# A nanobody against an archaeal Mrr domain protein

The target was the restriction endonuclease type IV Mrr domain-containing protein from the TACK group.

Target sequence: MSCKDANGESVIVQYKRYTSQKVSSPEIQKFIGMMITEYKAKKGIYITTTDFTKPARELAIKHGIELWNGAKIAKLLIEQRKKMQREKSFKPSNLSS

Starting nanobody, numbered sequentially along the chain: QVKLEESGGGSVQAGGSLRLSCAASGHISLISPMGWFRQVPGKEREGVARIFTLLGLPWYADSVRDRFTISQDNAKNTVYLQMNSLKLEDTAIYYCTLDQIYPFRGPREERVWGQGTQVTVSS

Backbone model:
């Protein structure tokens, strides 16, 4: 699965939904292997509903992998809900706020 | 640049149903939410429904909860709004939106808007 960064560069995406388990360094190692061998990608993002172990975080930093945990996801959902509920002066163009 | 193509609007009698579609093209983050706003001319626009497409988590405005359903086809970068039990008050221009969320950068987010599609509910 892939997406783009703000510069249009491809980013390889992994999403894992867990109820309690943290993402460990072996899971990050597998993701790195996939990025390099299958996609030849320099950037990746690993997204989980829980969290990452300290060794997983350290490994991700070394390999250009951004990590999103459950708290980051929750913050994004709250921010996006606010964008749906706030009312602004209407203009269907990028000139409105 | 992302483009949104809307379809499915039209006229229907109260109690009827319509299904809106919104297909996104261009360089799209799969983690970017998609949704719908609506506007009655002369009034402020309001959010109708949104889905955080990666997580499949929908949100609905209270006025449409249990009547409207948002869904997704990630293979086609398309979201759908199934509108059931339509009321006169649902008459509006419906706009598809996509909120870009970019990894590896700060939150320079931009909302992309579709052209709008008219939904008219009559008695």
């Amino acid at each position: 699965m892939s997406c783009k960064d703000a510069n249009g560069e491809s980013v390889i995406v992994q999403y894992k939904r867990y109820t309690s388990q943290k993402v460990s360094s072996p899971e990050i190692q597998k993701f790195i292997g996939m990025m390099i061998t299958e996609y030849k990608a320099k950037k990746g993002i690993y997204i989980t509903t829980t969290d990452f172990t300290k060794p997983a975080r350290e490994l991700a930093i070394k390999h250009g992998i951004e990590l999103w945990n459950g708290a980051k996801i929750a913050k994004l959902l709250i921010e996006q809900r606010k964008k749906m509920q706030r009312e602004k002066s209407f203009k269907p163009s990028n000139l409105s706020s | 640049q992302v483009k949104l193509e809307e379809s499915g609007g039209g006229s229907v009698q109260a109690g009827g149903s319509l299904r809106l579609s919104c297909a996104a093209s261009g360089h799209i983050s799969l983690i970017s939410p998609m949704g719908w706003f609506r506007q009655v001319p002369g009034k402020e626009r309001e959010g109708v429904a949104r889905i955080f497409t990666l997580l499949g988590l929908p949100w609905y405005a209270d006025s449409v909860r249990d009547r409207f359903t948002i869904s997704q086809d990630n293979a086609k970068n398309t979201v759908y709004l199934q509108m059931n039990s339509l009321k006169l008050e649902d008459t509006a221009i419906y706009y598809c939106t996509l909120d870009q969320i970019y990894p590896f950068r700060g939150p320079r987010e931009e909302r992309v808007w579709g052209q709008g599609t008219q939904v008219t509910v009559s008695s």

Every structure and every shift in binding here came from computation, and none was measured at the bench.

## CDR2 and the CDR3 loop

Let's begin with R50Y and Y102H, which together seemed to lower predicted affinity. In the starting binder, R50 lay against the target's helical Q80 and M84, while Y102 rested on its D5 and A6. The candidate had no reliable pose, so we could not tell which change mattered.

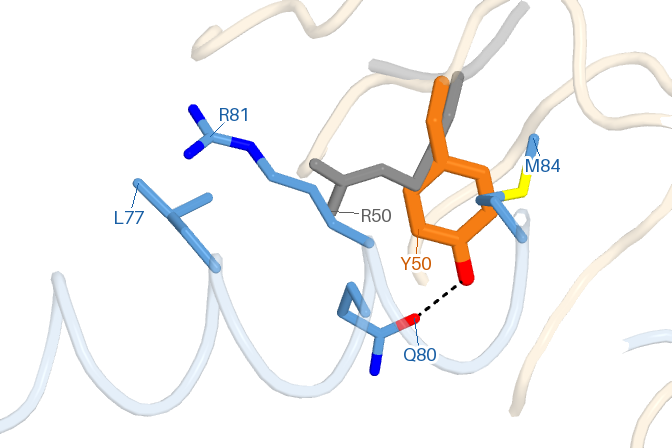
R50Y near target L77, Q80, R81 and M84, with the old side chain gray, the new one orange and target residues blue. Here and below, any dashes link polar atoms that lie close in one sampled model; the description keeps to bonds found in a majority of the models.

The variant with P103N, F104L and R111H showed greatly reduced binding in the model. Binder P103 had touched target C3, D5 and V11, F104 had spanned a patch including V11, K43 and E66, and R111 had hydrogen-bonded to the backbone of K83. With all three replaced, no dependable placement emerged.

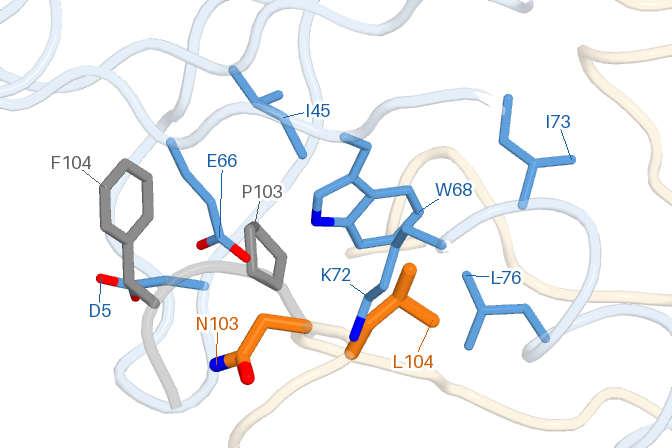
F104L and P103N, laid onto the earlier pose, near target D5, I45, E66 and W68.

Compared with the incumbent, still the starting design, F104W alone brought a large predicted loss of affinity. The phenylalanine had fitted against target V11, K43, G44 and G64 through E66, with a backbone hydrogen bond to E66. Tryptophan left the pose uncertain. Perhaps its larger double ring could not fit the same space.

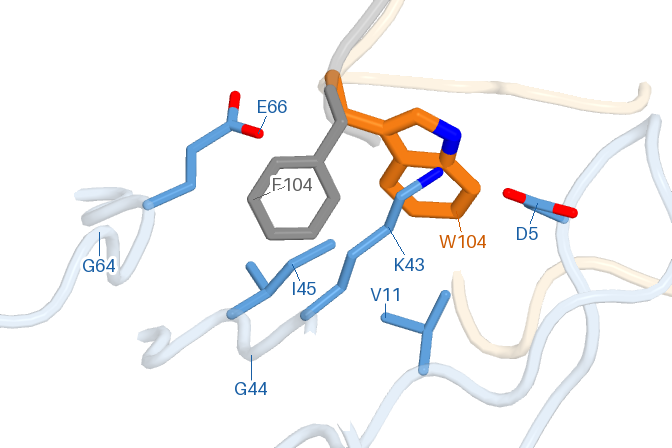
F104W among target V11, K43, G44, G64 and E66.

## CDR1 and the target's N-terminal strand

Next came L30A, which appeared to help predicted binding and gave us a new incumbent. Alanine touched target M1 just as leucine had, so the extra bulk was apparently unnecessary. Elsewhere, binder E44 gained a salt bridge to target K88 and binder D99 a hydrogen bond to target Q80, while binder E109 no longer sat near the like-charged target E79. The benefit may have come from a small resettling of the whole nanobody.

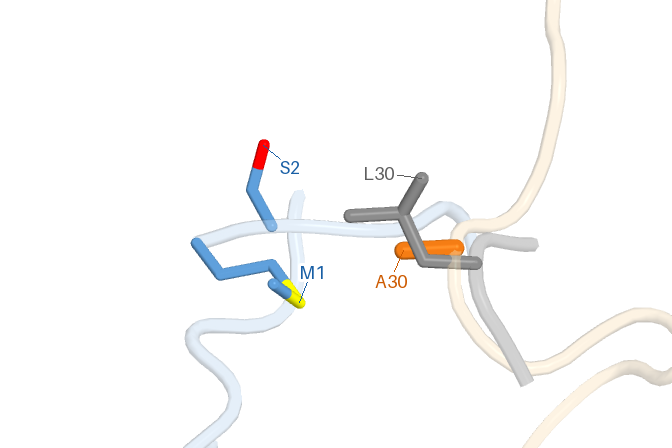
L30A beside target M1 and S2.

I31S made the modelled binder far less sticky. Isoleucine had packed against target W68, which serine hardly reached, and the newly gained salt bridge and hydrogen bond both disappeared. A small polar side chain was probably a poor substitute for a hydrophobic one beside that aromatic ring.

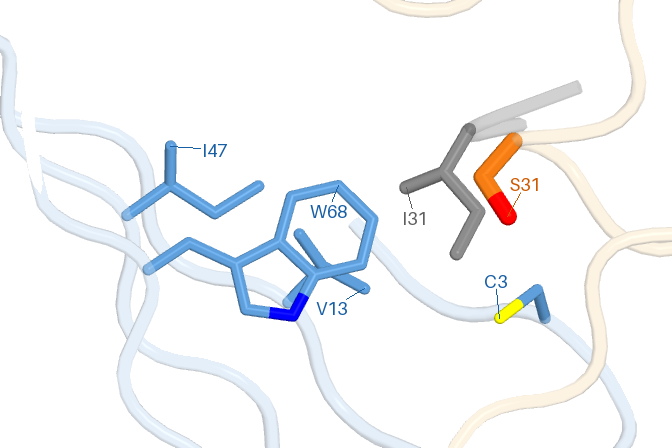
I31S near target C3, V13, I47 and W68.

I31K, Y102G and R105N together seemed to leave predicted affinity much lower. They put a charge where the binder had met target W68 and removed the ring resting on target D5 and A6. Binder R105 had held no steady contact. Either of the first two changes could have hurt, but there was no trustworthy pose to inspect.

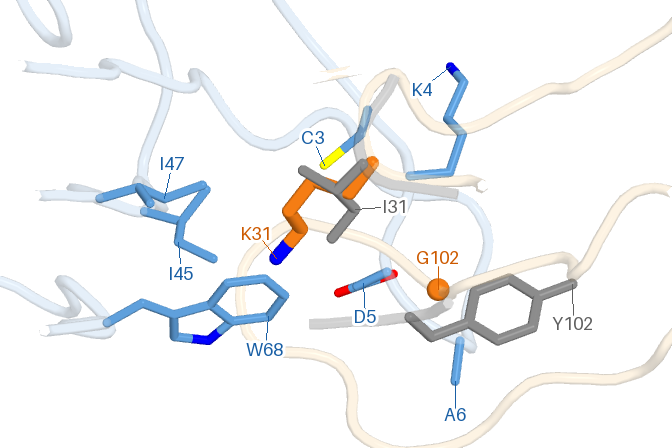
I31K and Y102G, laid onto the earlier pose, near target D5, A6, I45 and W68.

## Across the target's strands and helix

The candidate with L54I and E109Q showed improved predicted binding and became the incumbent, keeping L30A. Binder I54 retained leucine's contacts with target M1 and Y15 and added V13, a good match for a branched hydrophobic side chain. Binder Q109 gave up a salt bridge to target K83 and only grazed the helix. Better packing could have outweighed that loss, or shedding a negative charge could itself have helped. The pair was never separated.

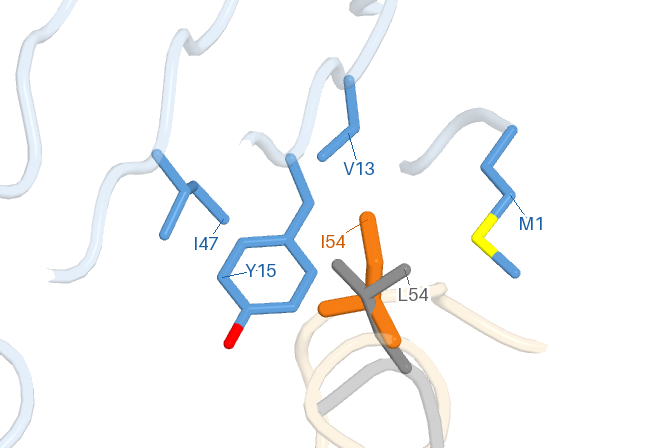
L54I among target M1, V13, Y15 and I47.

Against this incumbent, A30M with R111Q showed a large loss of computed affinity. Binder M30 still touched target M1 but lacked the backbone hydrogen bond that A30 now made with target S2. Binder R111 had bonded to the backbone of target K83 and formed a salt bridge with E87, whereas neutral glutamine merely brushed K83. Both ends of the interface had lost something.

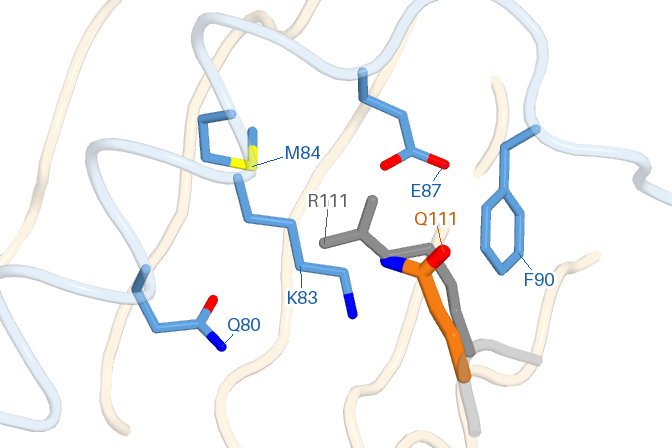
R111Q facing target Q80, K83, M84 and E87.

S29K, F52K and D99Y, taken together, appeared to hurt predicted binding badly. Binder S29 had touched target C3, F52 had covered L77 and Q80, and D99 had hydrogen-bonded to Q80. Placing lysine against a leucine looked costly, but without a credible pose that remained a guess.

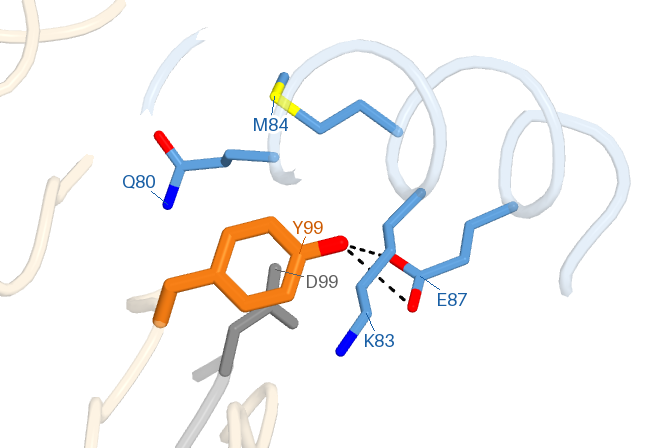
D99Y near target Q80, K83, M84 and E87.

I28L, R105Q and R111W rendered the binder less sticky in the prediction. Binder L28 only skimmed the target's first strand, and Q105 picked up contact with target A6. W111 still leaned on target K83, but without arginine's backbone hydrogen bond or its salt bridge to target E87. Those missing polar links were a plausible cause.

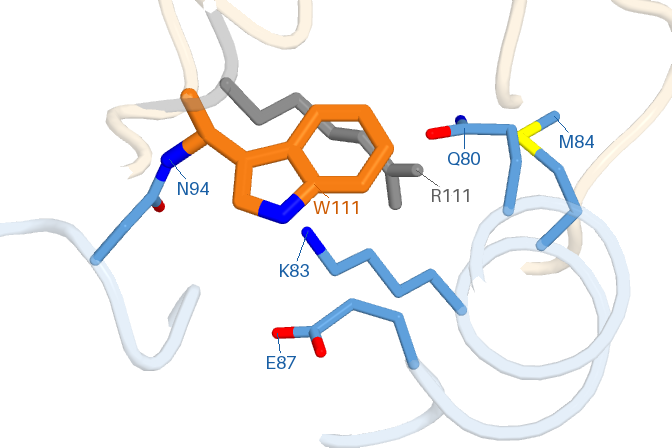
R111W beside target Q80, K83, M84 and E87.

With I54A, D99G and F104V, predicted affinity seemed to fall a long way. All three shortened a side chain. Binder A54 reached only target V13, G99 lost the hydrogen bond to target Q80, and V104 held none of phenylalanine's contacts. The pose shifted, and binder Y102 came away from target D5 and A6, so the damage could not be assigned to one position.

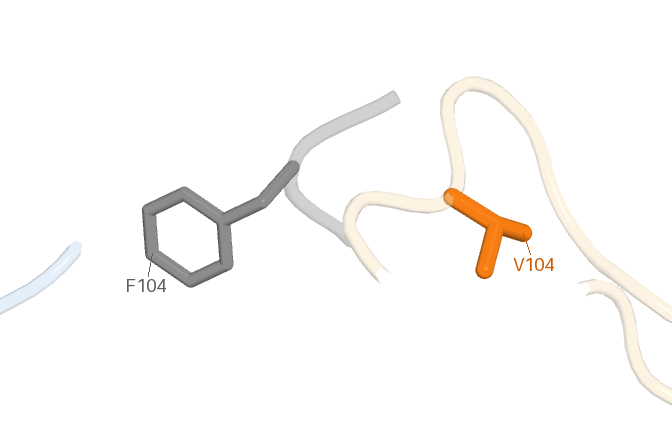
F104V, with the old binder laid onto the new pose and no target residue close enough to draw.

## The hydrophobic face around target I45 and W68

The L55F and P103F variant showed reduced binding in the model. Binder F55 kept target Y15 and I73 and added I47. Binder F103, though, left target C3, D5 and V11, keeping I45 and reaching W68. One ring had extended a contact patch while the other had largely abandoned one.

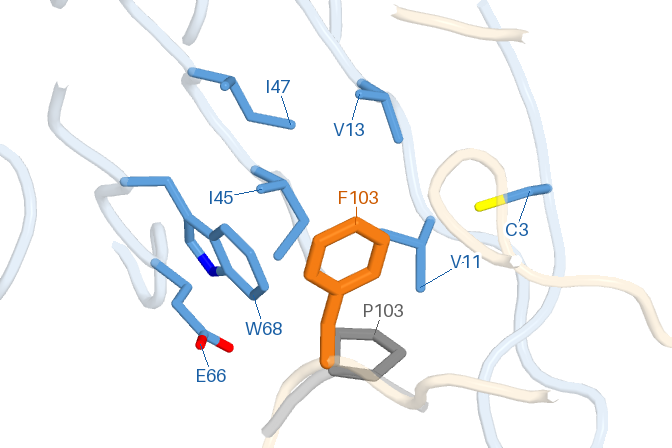
P103F near target C3, V11, I45 and W68.

Relative to the incumbent, P103V alone also showed a predicted loss of affinity. Valine kept target I45 but again let go of C3, D5 and V11. Since both replacements were hydrophobic, we could infer that greasiness was not enough here. Proline's ring restricts the backbone and may have held CDR3 in the shape this surface needed.

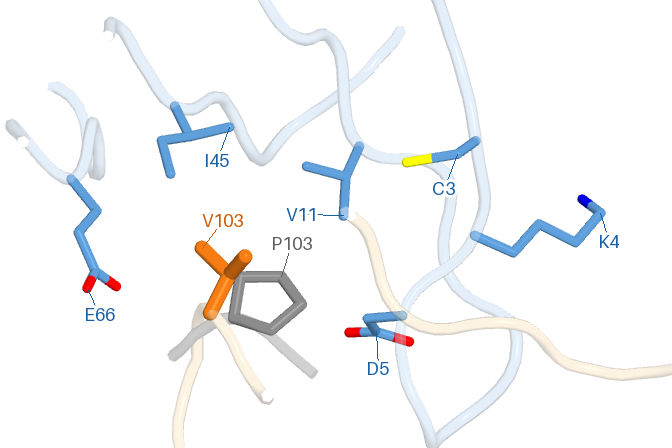
P103V near target C3, D5, V11 and I45.

I28L with I31N appeared very harmful to predicted binding, and no convincing pose was found. Binder I28 had scarcely met target S2, but I31 by now nestled among target C3, V13, I45 and W68. A polar amide in that hydrophobic cluster was the likelier culprit, consistent with what serine had done.

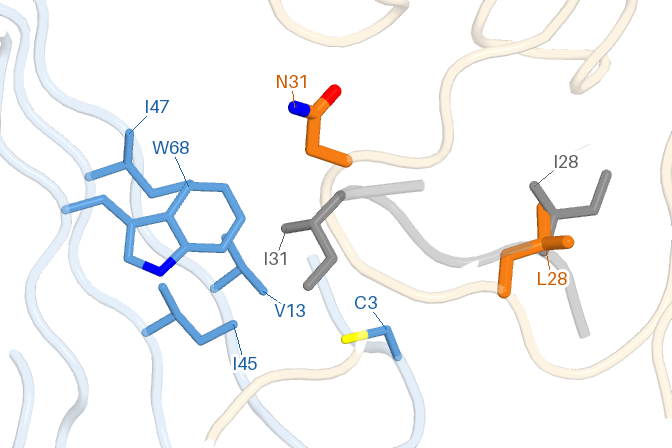
I31N and I28L, with target C3, V13, I45 and W68.

## The target's helix and neighboring patches

R111Y on its own left the modelled binder less sticky. Tyrosine preserved packing against target K83 but lost the hydrogen bond to its backbone and the salt bridge to target E87. Binder D99 gained a salt bridge to K83, which evidently did not make up the difference.

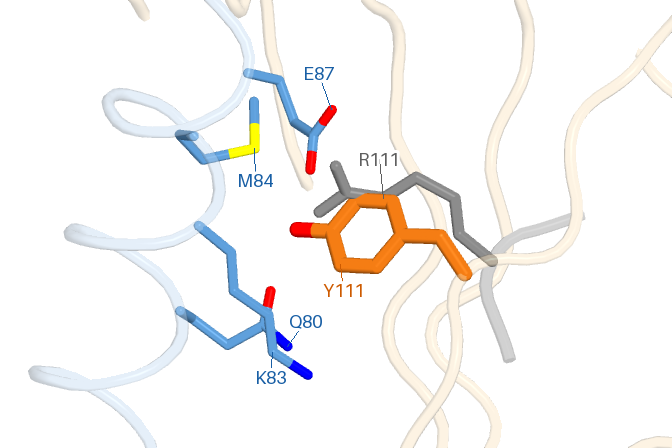
R111Y facing target Q80, K83, M84 and E87.

R111K, too, seemed to leave predicted affinity lower. Lysine kept the positive charge, yet made only glancing contact with target Q80, K83 and E87. Charge alone was apparently insufficient. Arginine's longer reach and broad guanidinium group probably let it engage a backbone carbonyl and a carboxylate at once.

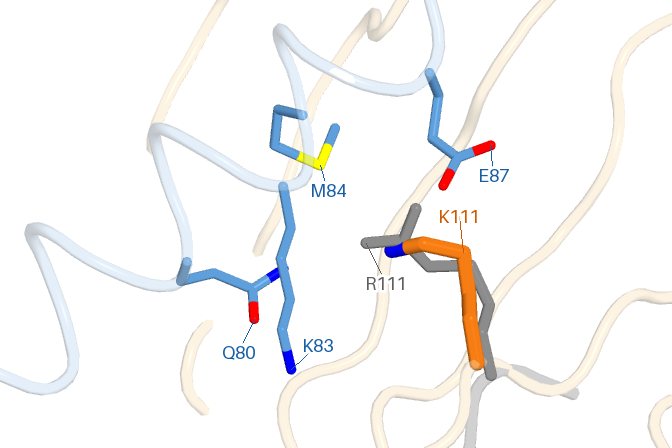
R111K facing target Q80, K83, M84 and E87.

The candidate with I28V and P33R showed sharply reduced predicted binding. Binder V28 lost an already marginal contact, and R33 touched target Q80 as proline had. Around them, binder F52 and D99 lost their hold on Q80, and binder R111 lost its hydrogen bond to target K83. The long arginine may have crowded this part of the helix.

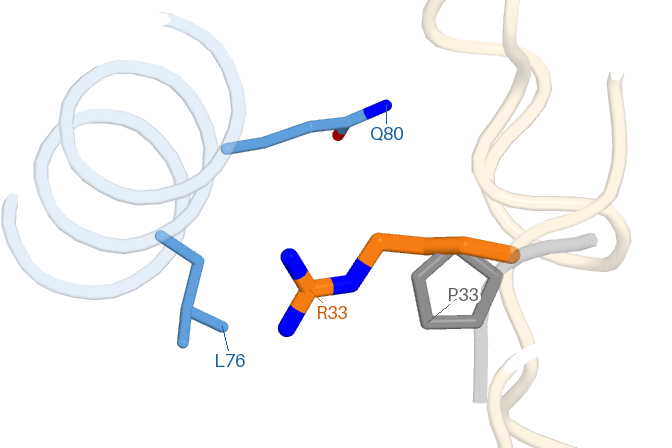
P33R beside target L76 and Q80.

Compared with the incumbent, R50Y, D99N and F104Y together showed a large drop in computed affinity. Yet binder Y50 added a hydrogen bond to the backbone of target L77, N99 kept the bond to Q80, and Y104 added bonds to the backbone of G44, G64 and E66. Elsewhere, binder G47 and R111 lost hydrogen bonds to the backbone of target M84 and K83, respectively. The contacts did not fully explain the size of the drop, and more hydrogen bonds were no guarantee of a better candidate.

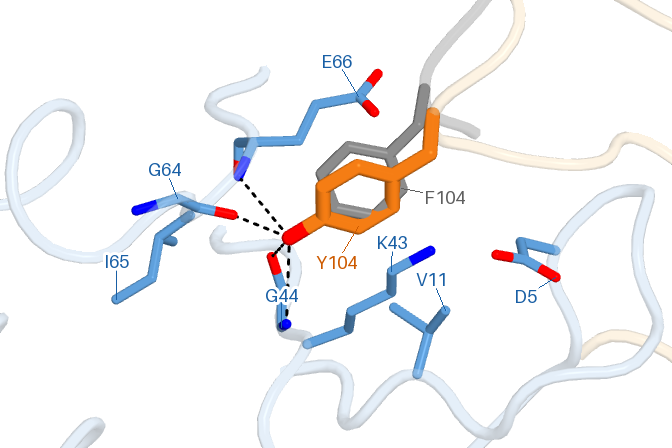
F104Y among target V11, K43, G44, G64 and E66.

R50S, I54V and L55F together appeared to help predicted binding, and this candidate replaced the incumbent. Binder S50 hydrogen-bonded to target Q80 and still touched M84, while V54 retreated to target M1 alone. Binder F55 spread beyond target Y15 and I73 onto I47, W68 and L76. The smaller valine may have made room for that ring, though no change was isolated. L55F had also appeared in a losing candidate, where P103F could have masked a benefit.

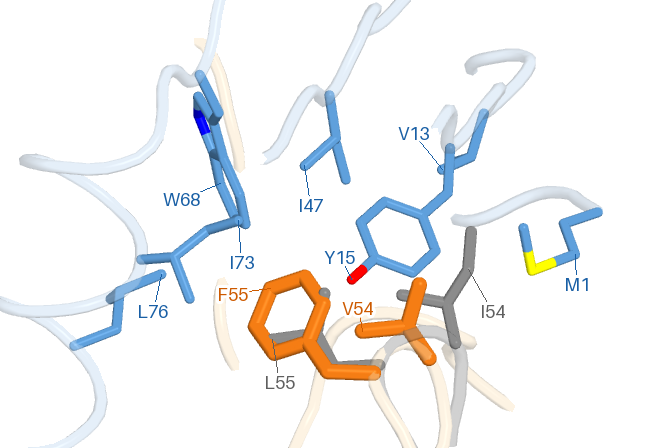
L55F and I54V near target M1, Y15, I47, W68, I73 and L76.

## The interface as a whole

That candidate was the best overall, carrying L30A, R50S, L54V, L55F and E109Q. Its predicted binding was far better than the starting design's, although the modelled interface was only moderately confident.

Final sequence: QVKLEESGGGSVQAGGSLRLSCAASGHISAISPMGWFRQVPGKEREGVASIFTVFGLPWYADSVRDRFTISQDNAKNTVYLQMNSLKLEDTAIYYCTLDQIYPFRGPRQERVWGQGTQVTVSS

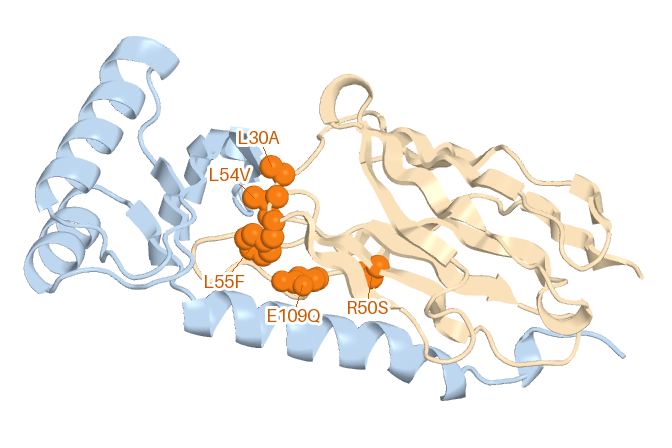
The whole final complex, with the target pale blue, the binder pale orange and side chains that differ from the start as orange spheres.

So what did this target want? On its strands, the predictions favored well-fitted hydrophobic side chains: binder I31 against target W68 and its neighbors, P103 over target C3, D5 and V11, and F104 between target V11 and E66. Alanine was preferred at binder position 30. The best combination also placed a branched aliphatic residue at 54 and phenylalanine at 55, covering the patch from target Y15 to L76.

Along the helix, the predictions favored arginine at binder position 111, linking target K83 and E87. Binder S50, D99 and Q109 supplied further hydrogen bonds, and F52 and W59 supplied packing, though none of these was tested alone.

The changes to avoid, by these predictions, were polar residues at binder position 31, replacement of P103, a larger ring at 104, and substitutes for R111, even lysine. Every candidate that altered F104 fared far worse, so its shape looked well worth preserving.